# Reshaping a minibinder against a DUF1018 protein

The target was a DUF1018 domain-containing protein from Flavobacteriales, and the sequence used may be just one domain of it.

Target sequence: MKHSAQLHKKLYSLYKEKGLTDDRRELVLNFTDGRTNNSSELSTNEIISFISLLAGEKPKKKSPELNVKKLFHLCHLYGWKKFDAEKNKNVVDTEHLNEWLIKYGKYHKQLNDHTQQEINKVTVQFEMVVNKLLKAI

The site combined a largely hydrophobic helical surface (Tyr78, Trp100, Tyr104, Val129, Leu133, Ala136), polar neighbors such as Gln125 and Lys132, and a loop carrying Lys106, Tyr107 and His108. A 63-residue minibinder faced it with its second and third helices.

Starting binder: MTRFERELRALSDDELFAAKNDVIFQFMLAERQGRRAEARRLERMLDPMSEEVKRVNRARRAQ

Predicted structure:
Amino acid sequence: MKHSAQLHKKLYSLYKEKGLTDDRRELVLNFTDGRTNNSSELSTNEIISFISLLAGEKPKKKSPELNVKKLFHLCHLYGWKKFDAEKNKNVVDTEHLNEWLIKYGKYHKQLNDHTQQEINKVTVQFEMVVNKLLKAI
Amino acid sequence: MTRFERELRALSDDELFAAKNDVIFQFMLAERQGRRAEARRLERMLDPMSEEVKRVNRARRAQ
């Protein structure tokens, strides 16, 4: 079994919707740059990309998004924020946050280089420090 | 290796992390209060503490 039957079902439905059923072999051949005219020979990633292309959507590389909500909330509370004129509101000052994470954070790296578990841990670290600071002033 | 570095090496991992966080708190407080000489002293203490934390983190990944 080379690919998910569900993805092939979606592809077939898309051919029918767009009126491309008679052109499907040529479209696959062009998509693969001459390698095959048979969608059953496409990898799962290729089928996903081909479906997106036929739907008129640009392919998107999806990265796991980190949940940083609590860390950013603590930044706002502490005052690491700056005005964003395009959004007409304050947003987190990620330059200050990244400097702190690199110099003093438990893992000594930029925000986007952390795993989710590491984000959870540096959030606890920052919370403990900020809580002490807010009590001392 | 300095005496301070030997003392850091003797701490458990949890003790090291707690000690470093306390110095970070003292450093950020000194900065906020304009105590520049104290802030510089605390920042110099943080350098070896950070290196020891990096060593501990590398050791944990090798397990």

Every structure and binding outcome here came from prediction, not measurement. Each round tested one binder swap against the working design, the best so far.

## Round 1: V53T

V53T, in helix 3, was predicted to improve binding greatly and entered the working design. Valine had only grazed the target's Lys106 and His108. Threonine packed against His108, and binder Phe17 gained contact with target Gln125. A similarly sized side chain bearing a hydroxyl may have suited this polar loop better.

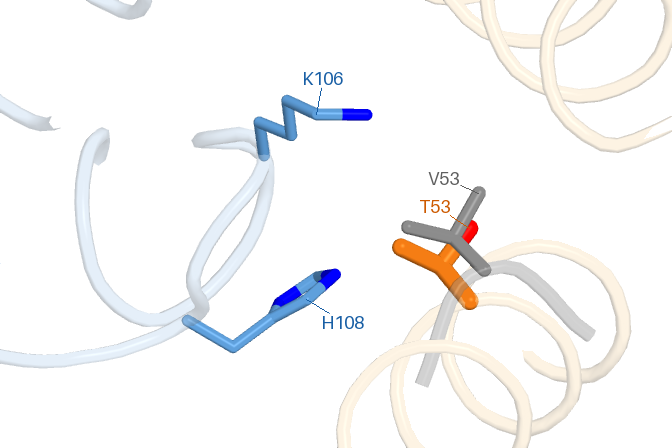
V53T beside Lys106 and His108, with the old side chain gray, the new one orange and target residues blue. Only one of the repeated predictions is pictured each time, with dashes for its possible hydrogen bonds; the text goes by what most predictions agree on, which may be fewer bonds.

## Round 2: S50Q

The calculation strongly disfavored S50Q. This helix 3 serine lay just within reach of target Lys103 and His108. With glutamine, the binder could not be placed reliably, so crowding by the longer side chain was only a guess.

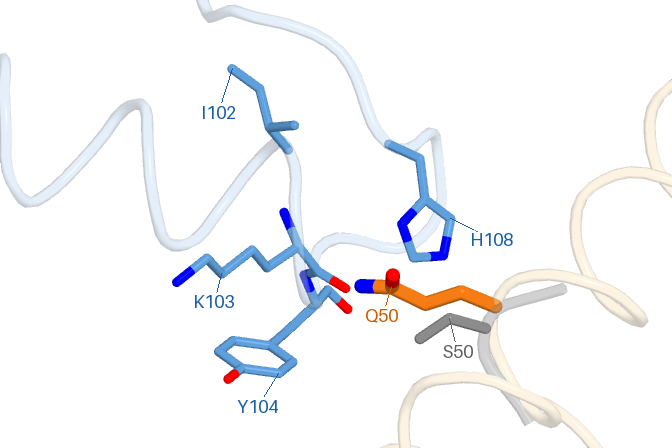
S50Q overlaid on the earlier pose, near target Lys103, Tyr104 and His108.

## Round 3: K20S

K20S, in helix 2, was expected to enhance affinity and was carried forward. Lysine had hydrogen-bonded to target His108, whereas serine made no lasting contact. The contacts did not explain the gain, though shedding a long, positive side chain near a lysine-bearing loop may have helped.

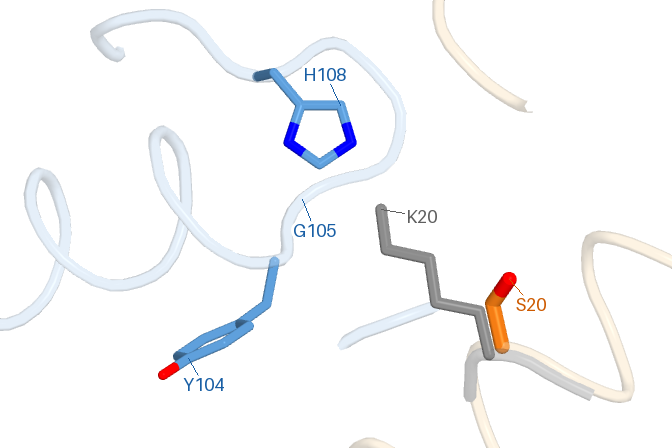
K20S near target Tyr104, Gly105 and His108.

## Round 4: S50Y

S50Y was predicted to impair binding severely. Tyrosine packed on target His108, which serine had merely brushed, but binder Phe17, Ile24 and Thr53 lost their respective contacts with Lys121, Val129 and Lys106. Together with glutamine's result, this suggested little room at position 50.

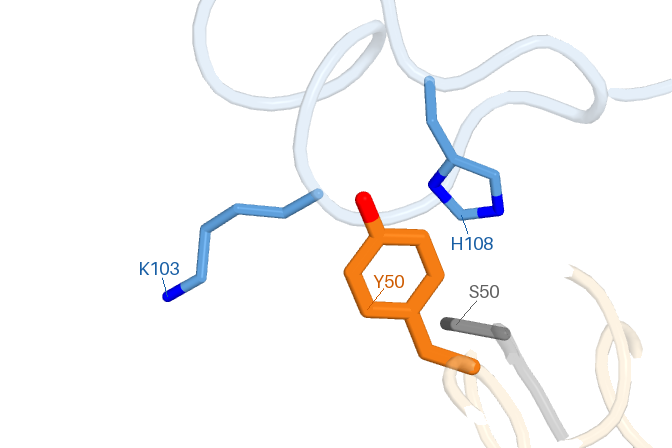
S50Y beside target Lys103 and His108.

## Round 5: I24T

I24T was expected to reduce affinity sharply. From helix 2, isoleucine had rested on target Tyr104 and Val129; threonine reached only Tyr104. Binder Asp22 also lost its salt bridge to Lys132, and new contacts with Tyr78 and His108 did not compensate. A smaller, polar side chain probably filled this hydrophobic spot poorly.

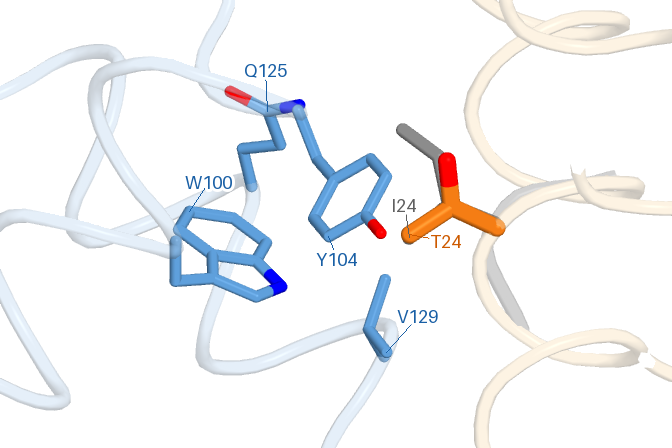
I24T among target Trp100, Tyr104, Gln125 and Val129.

## Round 6: F17Y

F17Y, also in helix 2, was predicted to diminish binding substantially. Phenylalanine had lain against target Lys106, Lys121 and Gln125, but tyrosine kept only Lys106. The added hydroxyl may have prevented the ring from settling against the carbon stretches of those long side chains.

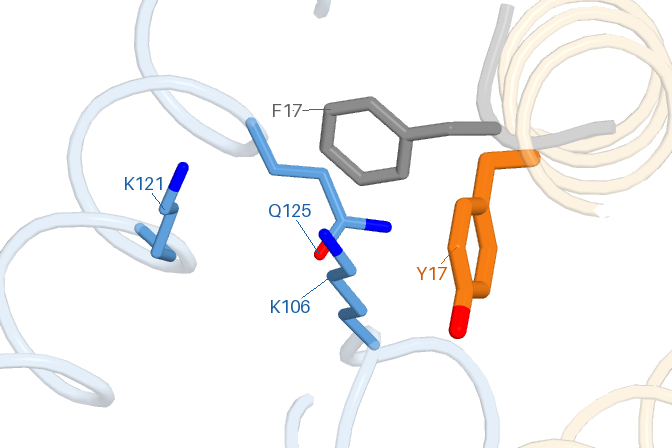
F17Y with target Lys106, Lys121 and Gln125.

## Round 7: D22A

D22A was heavily disfavored by the calculation. The helix 2 aspartate had formed a salt bridge with target Lys132. Alanine cannot supply that negative charge, a plausible reason why no dependable model of the complex emerged.

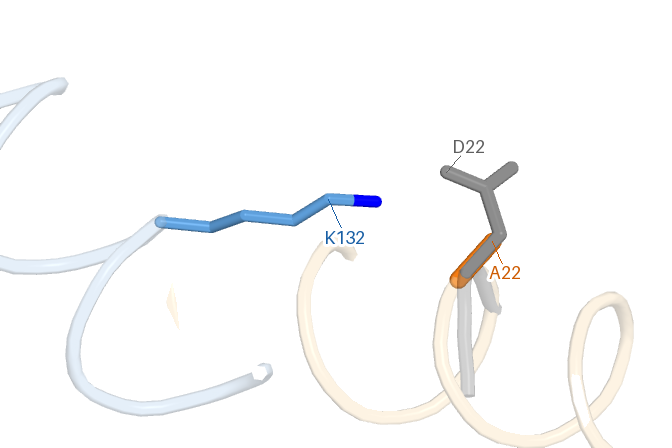
D22A superimposed on the earlier pose, opposite target Lys132.

## Round 8: N57Q

N57Q was predicted to impair binding. The helix 3 asparagine had hydrogen-bonded to the backbone of target Lys106 while packing on Tyr107. Glutamine preserved the bond but lost the packing, and binder Thr53 slipped off Lys106. The same amide, one carbon farther out, seemed to fit the loop less well.

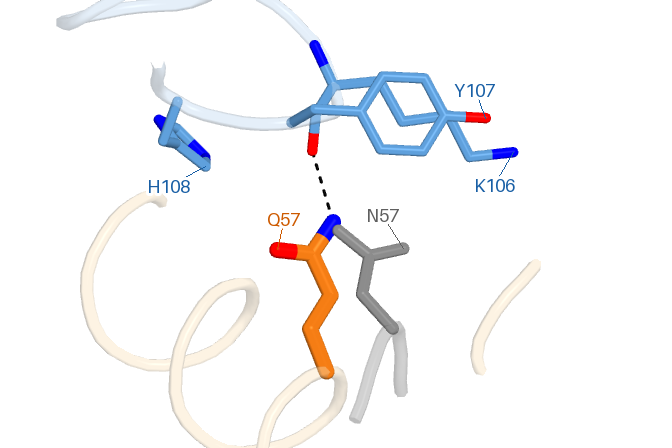
N57Q beside target Lys106, Tyr107 and His108.

## Round 9: R61Q

R61Q left predicted binding about the same and was not kept. Near the end of helix 3, arginine had no consistent target partner, and glutamine only skimmed target Glu118. The position appeared to contribute little.

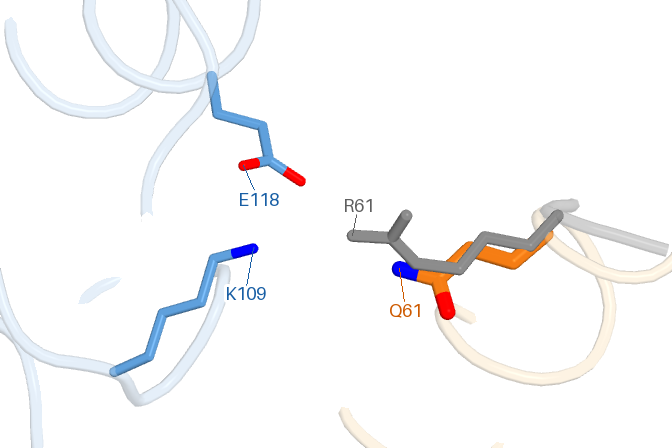
R61Q near target Lys109 and Glu118.

## Round 10: N57L

A large drop in affinity was expected for N57L. Leucine is close to asparagine in size, but its side chain cannot hydrogen-bond to the target's Lys106 backbone. That may have mattered, although the bound arrangement was too uncertain to inspect.

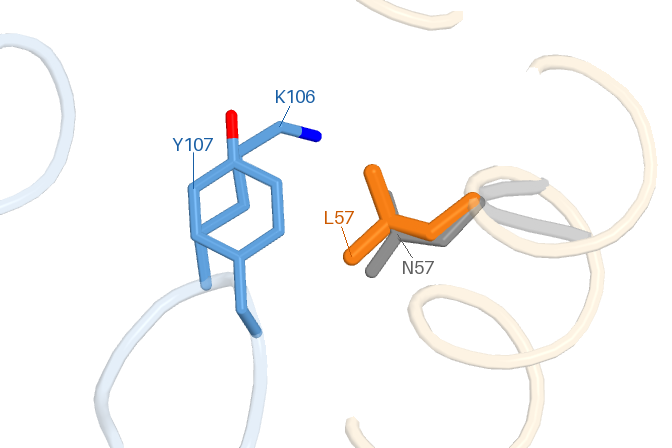
N57L laid over the earlier pose, by target Lys106 and Tyr107.

## Round 11: F17I

The calculation strongly disfavored F17I. Like tyrosine, isoleucine retained target Lys106 and let go of Lys121 and Gln125. Binder Arg60 also came close to the like-charged Lys106. Hydrophobicity alone seemed insufficient, and both swaps pointed to phenylalanine's particular shape.

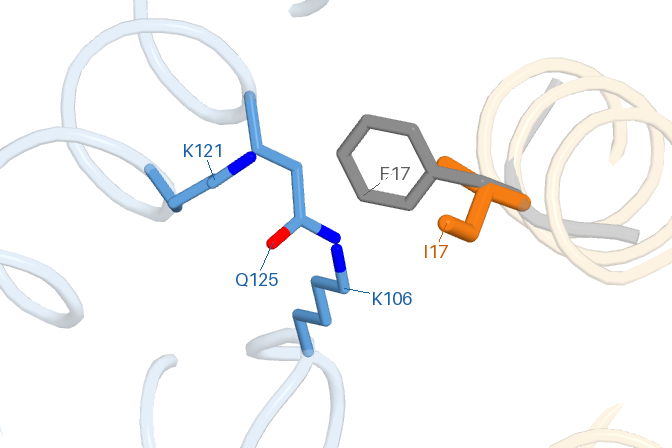
F17I with target Lys106, Lys121 and Gln125.

## Round 12: T53I

T53I was predicted to diminish binding greatly. In the working design, threonine by now packed on target Lys106; isoleucine made only glancing contact with it and His108. Binder Phe17 lost Lys121 and Gln125 too. Valine had shown similarly faint contacts, suggesting that this spot preferred a small polar side chain to a purely hydrophobic one.

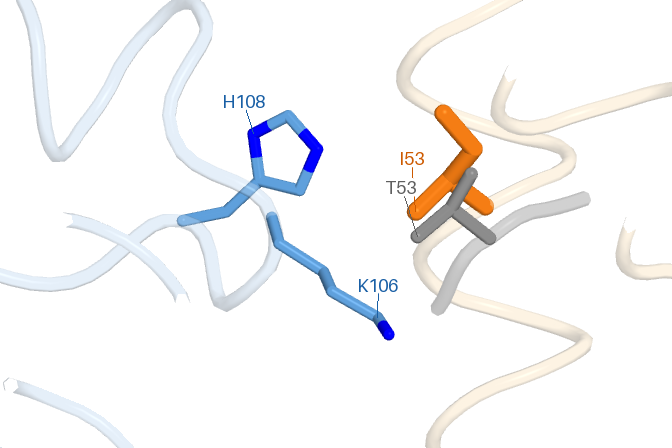
T53I beside target Lys106 and His108.

## Round 13: N57I

N57I was expected to reduce affinity steeply. As with leucine, there was no trustworthy placement of the binder. Asparagine's hydrogen bond to the target's Lys106 backbone again looked hard to replace with a hydrocarbon side chain.

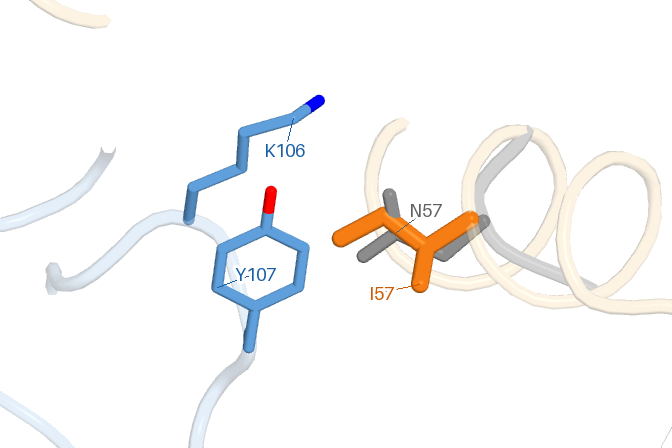
N57I overlaid on the earlier pose, by target Lys106 and Tyr107.

## Round 14: E43D

E43D made no appreciable difference to predicted binding, so glutamate stayed in helix 3. Both acids hydrogen-bonded to target Tyr104, and aspartate added a salt bridge to Lys103. The extra pairing brought no clear benefit, perhaps because water competes well for exposed charges.

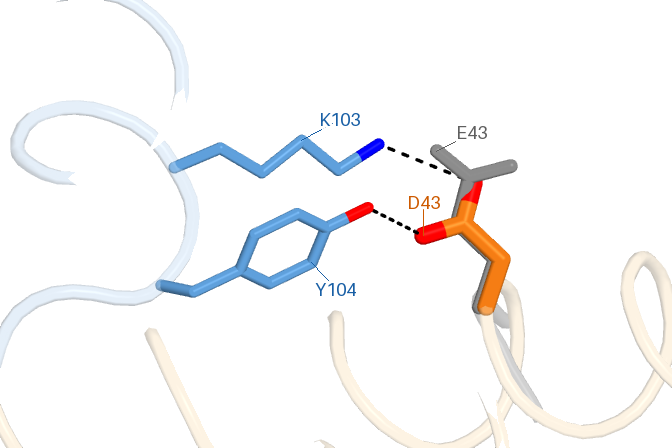
E43D next to target Lys103 and Tyr104.

## Round 15: N21Q

N21Q, in helix 2, was predicted to impair binding badly. Glutamine kept asparagine's hydrogen bond and packing with target Gln125, and even added a bond to its backbone. Despite further gains elsewhere, binder Phe17, Asp22 and Ile24 lost Lys121, Lys132 and Val129, respectively. The extra length may have nudged the helix out of place.

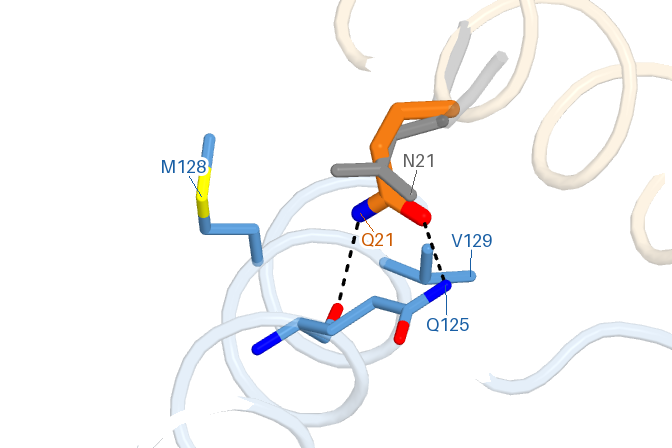
N21Q facing target Gln125, Met128 and Val129.

## Round 16: D22L

D22L was strongly disfavored by the calculation. Leucine removed the charge that had paired with target Lys132 and, like alanine, left the complex poorly defined. With two nonpolar side chains of different sizes faring alike, the lost salt bridge was the likeliest cause.

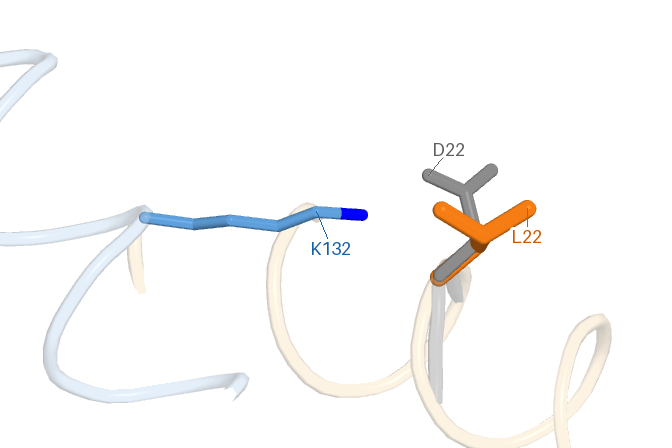
D22L superimposed on the earlier pose, opposite target Lys132.

## Round 17: N57D

N57D was expected to reduce affinity. Aspartate kept the packing on target Tyr107 but lost the bond to the Lys106 backbone, probably because it lacks asparagine's hydrogen-bond donor. Several helix 2 contacts shifted as well. Glutamine had preserved the bond and aspartate the packing, but only asparagine managed both.

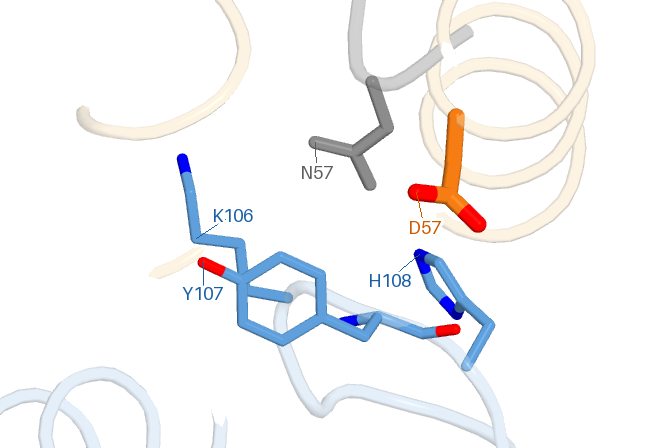
N57D beside target Lys106, Tyr107 and His108.

## Round 18: R61S

Predicted binding was essentially unchanged by R61S, and arginine remained. Neither side chain held a stable contact with the target, reinforcing the impression that position 61 lay outside the interface.

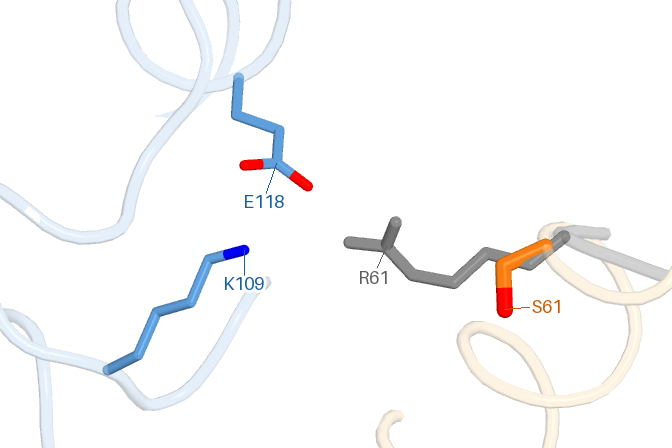
R61S near target Lys109 and Glu118.

## The final design

The best design overall carried K20S/V53T and was predicted to bind far better than the starting one.

Final binder: MTRFERELRALSDDELFAASNDVIFQFMLAERQGRRAEARRLERMLDPMSEETKRVNRARRAQ

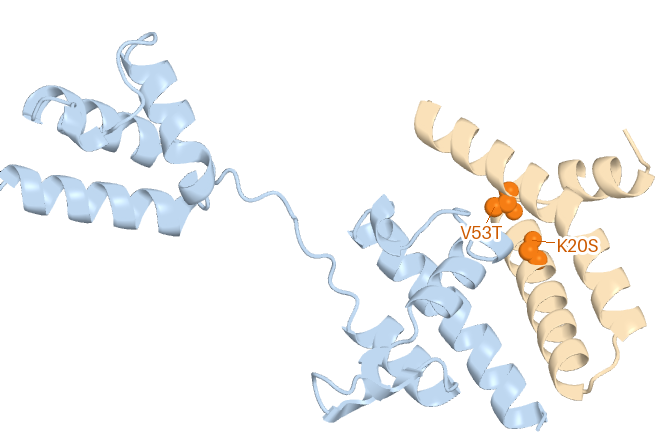
The final complex, with the target pale blue, the binder pale orange and the K20S/V53T side chains as orange spheres.

## What this target wants

Along helix 2, the predictions favored hydrophobic packing with exact polar partners. Binder Ile24 covered target Tyr104 and Val129, and Phe17 spanned Lys106, Lys121 and Gln125. Asn21 supplied a short amide for Gln125, and Asp22 a negative charge for Lys132. Binder Phe25, Phe27, Met28, Leu29 and Leu46 completed the hydrophobic face, though none was tested.

Around the target's loop, the calculation preferred compact polar residues: serine at binder positions 20 and 50, threonine at 53, and asparagine at 57 to engage both the Lys106 backbone and Tyr107. Either acid served at 43, opposite target Tyr104, and position 61 tolerated both swaps.

The predictions argued against bulk at 50, hydrophobic side chains at 22, 53 or 57, longer amides at 21 or 57, a smaller polar residue at 24, and tyrosine or isoleucine at 17. A new contact was no guarantee of better predicted binding, especially when established ones were lost.